Client: This site is mostly beta-strand surface, with small greasy side chains sitting among amides, hydroxyls and glycines. A binder has to cover the greasy parts without stranding the polar groups, and the glycines offer little to grip. The target is a lipocalin-like domain-containing protein from Sphingobacteriales, and the binder is a 63-residue minibinder.
Target sequence: MKIFKNLMVAFLLFGALSACKKSEGGDTQIGSGSMSAKVDGKDWTAGLAVQASKAGGVLALGGTGNGAQININIIAYSGPKSYPLGGPATGINPNQAIYTITNPLPPVAYNTMVGLGNGSLNVTKDEGGYVEGTFSYTARNQAGVTVTITDGKFKAKVQ
Starting binder sequence: MKAEELKEHLEALKAFEEKLDKEYEEAKAKGDPAGAAYYDAKRISIRRFRRALERMLKELEEQ

Co-folded model of the target and the binder:
Amino acid sequence: MKIFKNLMVAFLLFGALSACKKSEGGDTQIGSGSMSAKVDGKDWTAGLAVQASKAGGVLALGGTGNGAQININIIAYSGPKSYPLGGPATGINPNQAIYTITNPLPPVAYNTMVGLGNGSLNVTKDEGGYVEGTFSYTARNQAGVTVTITDGKFKAKVQ
Amino acid sequence: MKAEELKEHLEALKAFEEKLDKEYEEAKAKGDPAGAAYYDAKRISIRRFRRALERMLKELEEQ
């Protein structure tokens, strides 16, 4: 079966997704927070999926936008303070930041772990169901290329 | 961090990852594509983190 134009298929899918996005519930829409940074000096802003989660002593923070994703994971999270990211390969700092380019394909991920990079996440508030703060880090991909993330800011609902 | 402490966190992360996998499947089953995208991104991030920590644990135990 052929749809006489690709536009018809895209139109139907888009309409259905819009209706589902306005689902009922007593809480805010998914991705109601904000996250921004400079990636190698260029502005980056998360357009969707800004989120935080707490489980098993881990704070997991993420945001998606501009063909890329930033994720920061803190082990032994204990509230507002500064958390080191990455560090020496033999270091004791297991906290991780990732920058993933998702467009264009294939995806390229830059990571701070195991000596690939370092930085910090500063949580300034953890109240009212939200976490807020700042971040910065350098990270490296498998080919040894470095990315530098500066002026990171976030406010994310804990879900 | 000591290897034993890291192992405890890894077990918690495995449980969290399993919970996120369930939340993802539930969102798909009830036709909630925004929820499915949310949980998919979250579960992938946690899976990558767990795998990185497992590599770190292996290095700690080999020293």

Consultant: One caution covers everything below: structures and outcomes alike come from computation, and no experiment has yet tested any of them. The starting binder has no reliably modelled placement on the target, so it gives no trustworthy contacts to reason from.

Client: Trial 1 is E8K, in the binder's helix 1. Is it deleterious to binding of the target?

Consultant: No, it is predicted to be neutral, so E8 stays in the current lead. The mutation swaps a negative side chain for a positive one. Neither version is placed confidently, so no contact explains the result; perhaps charge at position 8 matters little.

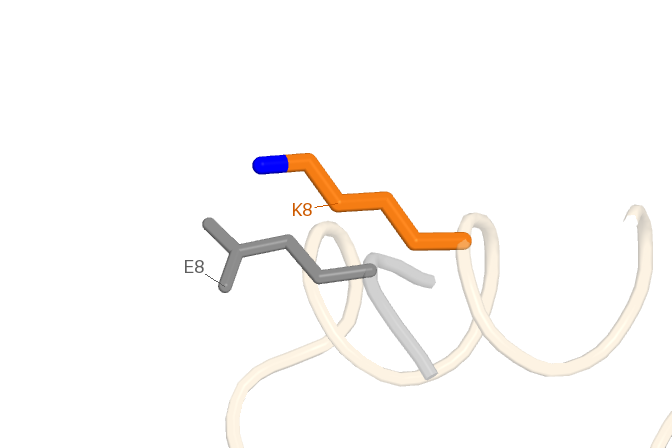
Close-up of E8K, with the old side chain gray and the new one orange; target residues are blue in these close-ups, but none is close enough to be drawn here. In every panel, a dashed line is a polar contact in that particular model; the text counts only contacts that most of the models share.

Client: Trial 2 is R48K, in the binder's helix 2. Could you let me know whether it is likely to hurt the interaction with the target?

Consultant: No, the predicted interaction stays about the same, and R48 is kept. Both side chains are long and positively charged, which may be why little changes. The model can't settle where either one sits, so there are no contacts to confirm that.

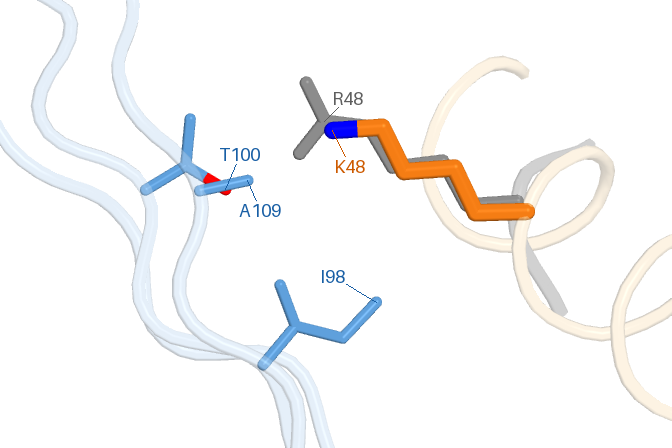
Close-up of R48K near target residues I98, T100 and A109.

Client: Trial 3 is F49Q, one position further along helix 2. Is it true that it would leave binding to the target unaffected?

Consultant: No, predicted binding drops, so F49 stays. The mutation replaces a greasy aromatic ring with a polar amide. That loss of hydrophobic surface is a plausible reason, but the contacts are unresolved before and after and can't back it up.

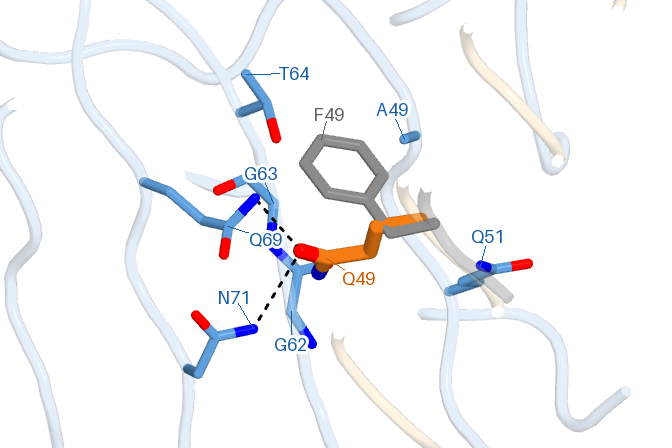
Close-up of F49Q, with the old binder laid onto the new pose, near target residues Q51, G62, Q69 and N71.

Client: Trial 4 combines L13W and F16N in helix 1 with S45A in helix 2. Is the set deleterious to binding of the target?

Consultant: Yes, it is predicted to be deleterious, and the current lead is unchanged. L13W adds bulk, F16N trades an aromatic ring for a small polar group, and S45A removes a hydroxyl. Any of these could be responsible; the trial doesn't separate them, and the uncertain placement gives no contacts to help.

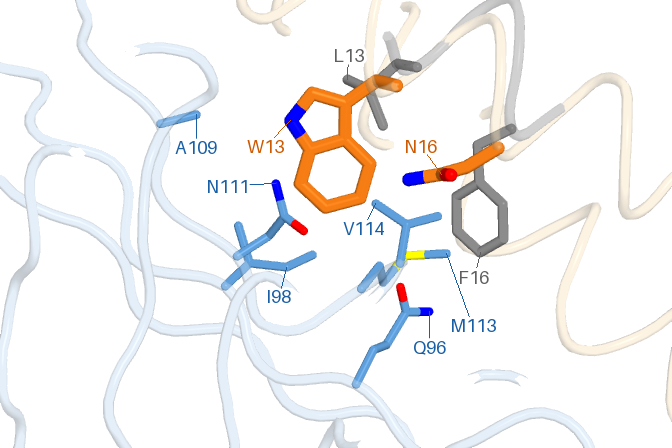
Close-up of L13W and F16N, with the old binder laid onto the new pose, near target residues Q96, I98, N111 and M113.

Client: Trial 5 returns to position 49 with F49M. Is it likely to hurt the interaction with the target?

Consultant: Yes, it is expected to hurt it, so F49 stays again. Methionine is greasy but has no ring. Since the polar glutamine also lowered the prediction, hydrophobic character alone seems not to be enough here, and the aromatic ring itself may matter. That rests on comparing the variants, because the contacts remain unresolved.

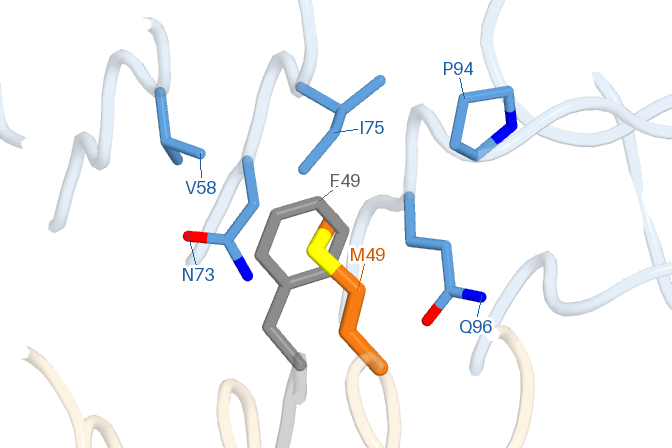
Close-up of F49M near target residues V58, N73, I75, P94 and Q96.

Client: Trial 6 is L6Y, near the start of helix 1. Would it leave binding to the target unaffected?

Consultant: No, binding is predicted to drop, and L6 is retained. Tyrosine is larger than leucine and brings a hydroxyl, so size or polarity could be the problem. With no dependable contacts for either residue, the cause stays open.

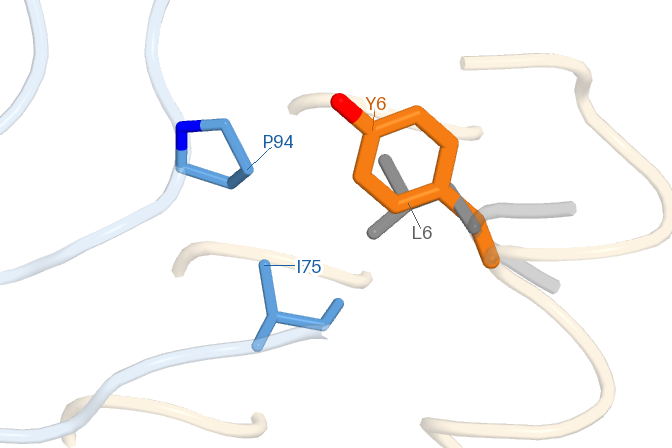
Close-up of L6Y near target residues I75 and P94.

Client: Trial 7 changes three helix 2 positions together: P33I, K42Y and A52Y. Is the combination deleterious to binding of the target?

Consultant: Yes, the model predicts it is deleterious, and none of the three is carried forward. P33I removes a proline, K42Y gives up a positive charge for an aromatic ring, and A52Y puts a large side chain where a very small one was. The blame can't be divided among them, and no contacts are resolved well enough to try.

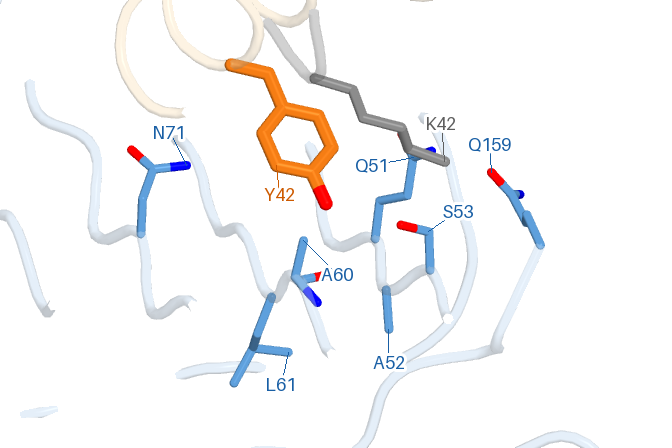
Close-up of K42Y near target residues Q51, S53, A60, L61 and N71.

Client: Trial 8 is another trio: H9Y in helix 1, with Y38F and R48S in helix 2. Is it likely to hurt the interaction with the target?

Consultant: No, it is predicted to help, and all three mutations enter the current lead. The placement is now clear enough to read. Y9 lies against the target's G57, I75 and A76, F38 rests on Q51, and S48 hydrogen-bonds to Q96. Together they may pair greasy surface with a polar partner for the amide, but the trial can't say which mutation does the work.

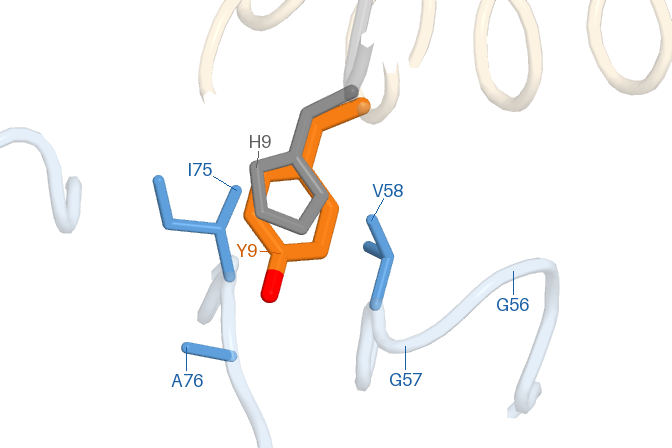
Close-up of H9Y near target residues G56, G57, V58, I75 and A76.

Client: Trial 9 is F16I, in helix 1. Would it leave binding to the target unaffected?

Consultant: No, predicted binding rises by a large margin, and I16 joins the current lead. F16 touched the target's S53 and A55; I16 touches both and adds K54 and V58. The more compact aliphatic side chain may suit this patch better. The binder also shifts: A12 now meets A55 and V58, and K19 hydrogen-bonds to the backbone of Q159, while K42 loses Q51, S48 loses its hydrogen bond to Q96 and F49 loses V58. The gain therefore can't be pinned on I16's own contacts alone.

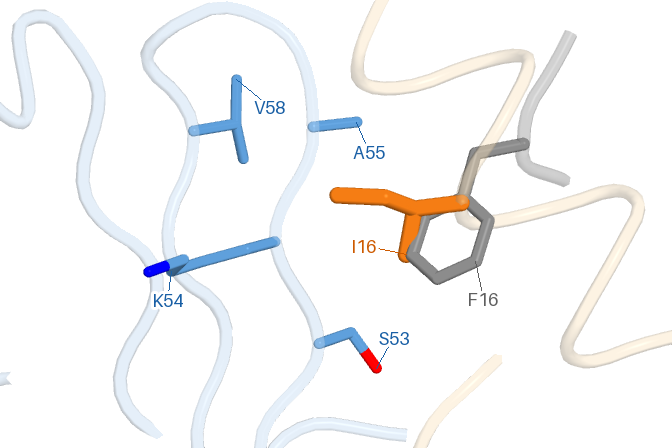
Close-up of F16I near target residues S53, K54, A55 and V58.

Client: Trial 10 is E23Q, toward the end of helix 1. Is it deleterious to binding of the target?

Consultant: No, it is predicted to be neutral, so E23 stays. Either side chain hydrogen-bonds to the target's Q51, which suggests that the negative charge isn't needed. K42 also picks up a hydrogen bond to the backbone of A60 and contact with L61, with no visible benefit overall.

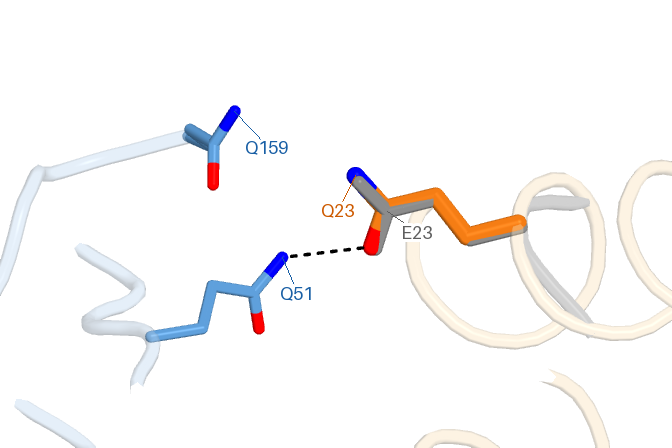
Close-up of E23Q, with the old binder laid onto the new pose, near target residues Q51 and Q159.

Client: Trial 11 is L53V, in helix 2. Is it likely to hurt the interaction with the target?

Consultant: No, the interaction is predicted to stay about the same, and L53 is kept. Leucine reaches the target's I75 and P94; the shorter valine keeps only P94. The loss of I75 seems to cost little, perhaps because the side chain is still greasy.

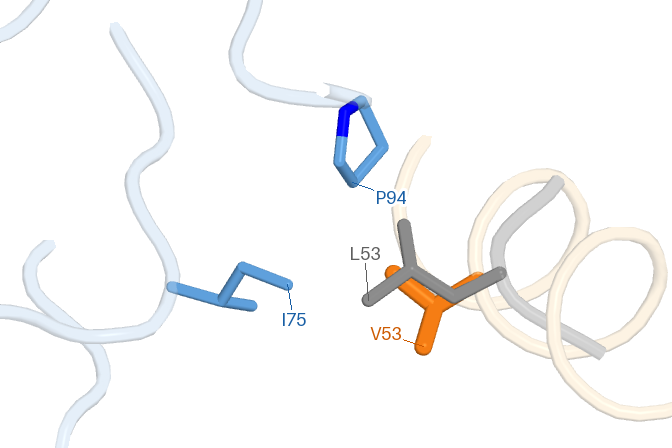
Close-up of L53V near target residues I75 and P94.

Client: Trial 12 is A41Y, in helix 2. Would it leave binding to the target unaffected?

Consultant: No, binding is predicted to rise, and Y41 becomes part of the current lead. A41 only grazed the target's Q69. Y41 instead covers T100, T102 and P107, and S48 regains its hydrogen bond to Q96. The likely reason is size: a large aromatic side chain reaches surface that alanine could not.

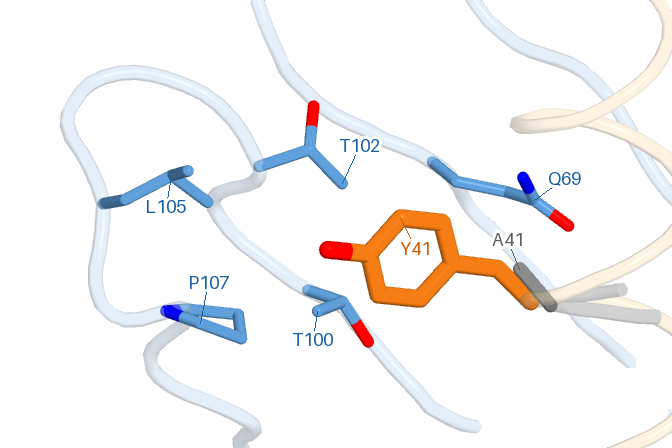
Close-up of A41Y near target residues Q69, T100, T102, L105 and P107.

Client: Trial 13 is K42R, right beside it. Is it deleterious to binding of the target?

Consultant: No, it is predicted to be neutral, and K42 stays. Both side chains hydrogen-bond to the target's Q51 and S53, and the residue's own backbone still bonds to Q69. Arginine gives up contact with G62 and gains a hydrogen bond to the backbone of A60. Keeping the positive charge probably preserves most of the role.

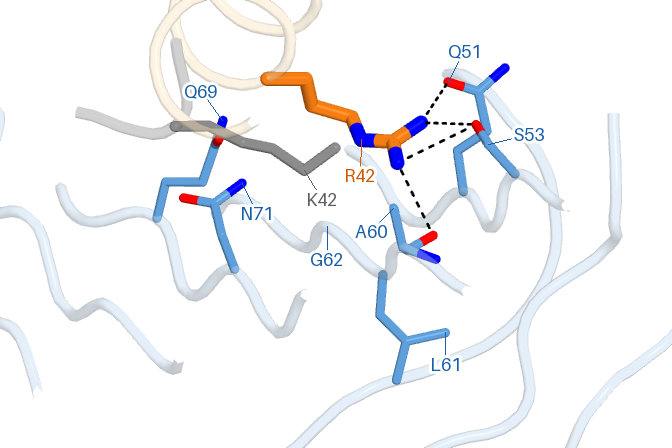
Close-up of K42R near target residues Q51, S53, A60, G62 and Q69.

Client: Trial 14 combines A12W in helix 1 with I46T and F49H in helix 2. Is the set likely to hurt the interaction with the target?

Consultant: Yes, it is predicted to hurt it badly, and the current lead stands. Before the change, A12 sits against A55, G56 and V58, I46 is only marginally in contact, and F49 covers a broad patch that includes N73, I75, P94, Q96 and M113. Afterwards the placement is no longer reliable. Added bulk at 12 and a more polar ring at 49 are both suspects, but the trial doesn't separate them.

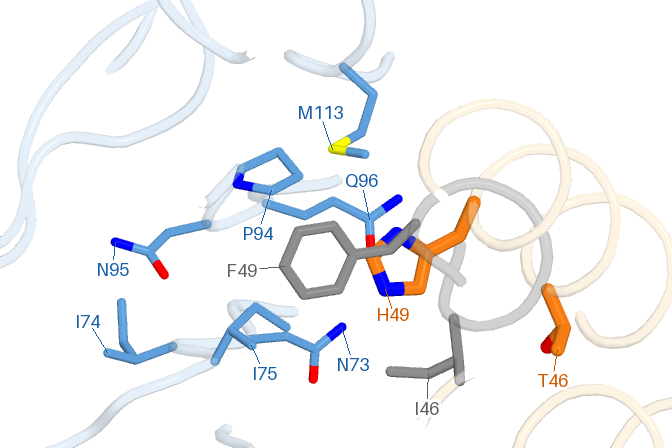
Close-up of F49H and I46T near target residues N73, I75, P94, Q96 and M113.

Client: Trial 15 is A12K on its own. Would it leave binding to the target unaffected?

Consultant: No, predicted binding drops sharply, so A12 stays. K12 keeps G56 but loses A55 and V58, and the binder shifts: Y9 loses V58, I16 loses S53, and K19 loses its bond to the backbone of Q159. A long, charged side chain probably doesn't suit this small, greasy spot.

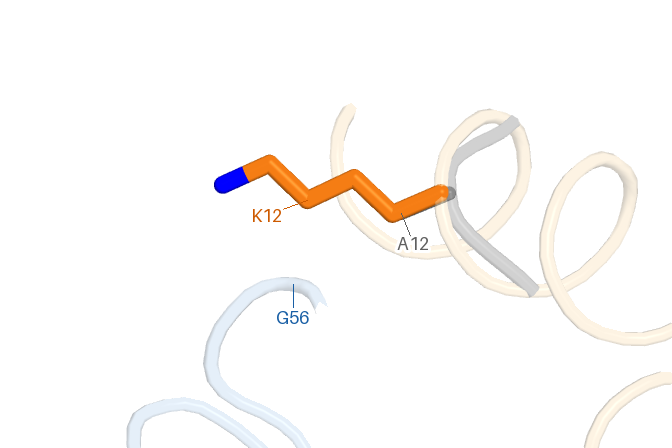
Close-up of A12K, with the old binder laid onto the new pose, near target residue G56.

Client: Trial 16 groups three helix 1 mutations: L13A, K14R and E23Q. Is the group deleterious to binding of the target?

Consultant: No, it is predicted to be neutral, and the current lead is unchanged. A13 barely reaches V58, which L13 covered; position 14 has no lasting contact either way; and Q23 keeps Q51 while adding the backbone of Q159. S48 loses Q96, and F49 loses N95 and M113. These gains and losses may offset one another, but the contacts don't prove it.

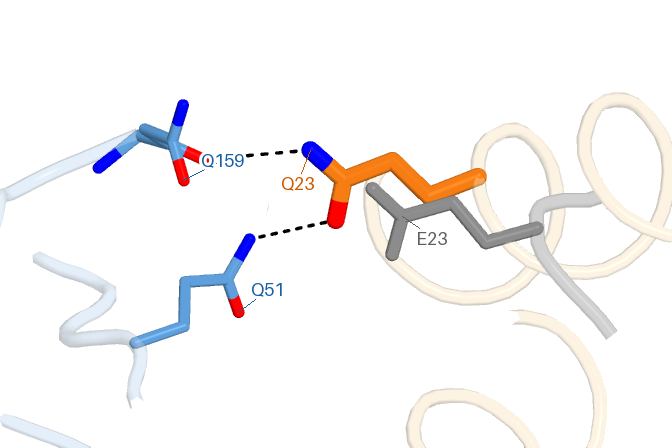
Close-up of E23Q near target residues Q51 and Q159.

Client: Which design finishes as the best, and what does this target want from a binder?

Consultant: The best is the lead from trial 12, carrying H9Y, F16I, Y38F, A41Y and R48S, and it is predicted to be far better than the start.
Final binder sequence: MKAEELKEYLEALKAIEEKLDKEYEEAKAKGDPAGAAFYDYKRISIRSFRRALERMLKELEEQ

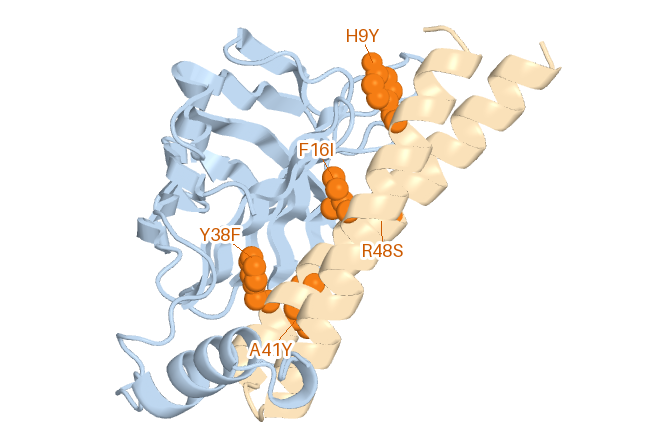
The whole final complex, with the target pale blue, the binder pale orange and the side chains that differ from the start shown as orange spheres.

Consultant: On helix 1, the predictions favor a small residue at 12, against A55, G56 and V58; lysine there is costly, and tryptophan was part of a failing set. Position 16 favors compact, greasy isoleucine over phenylalanine. On helix 2, keep phenylalanine at 49, since glutamine and methionine each lower the prediction and histidine fell within a set. Position 41 favors a large aromatic to cover T100, T102 and P107. Position 42 accepts lysine or arginine, either of which can hydrogen-bond to Q51 and S53. Y9, F38 and S48 came as a group, so their separate worth is unknown. Positions 23 and 53 tolerate close substitutes. Above all, the predictions advise against placing charge or bulk beside A55 and V58, or giving up the aromatic ring that covers I75 and P94.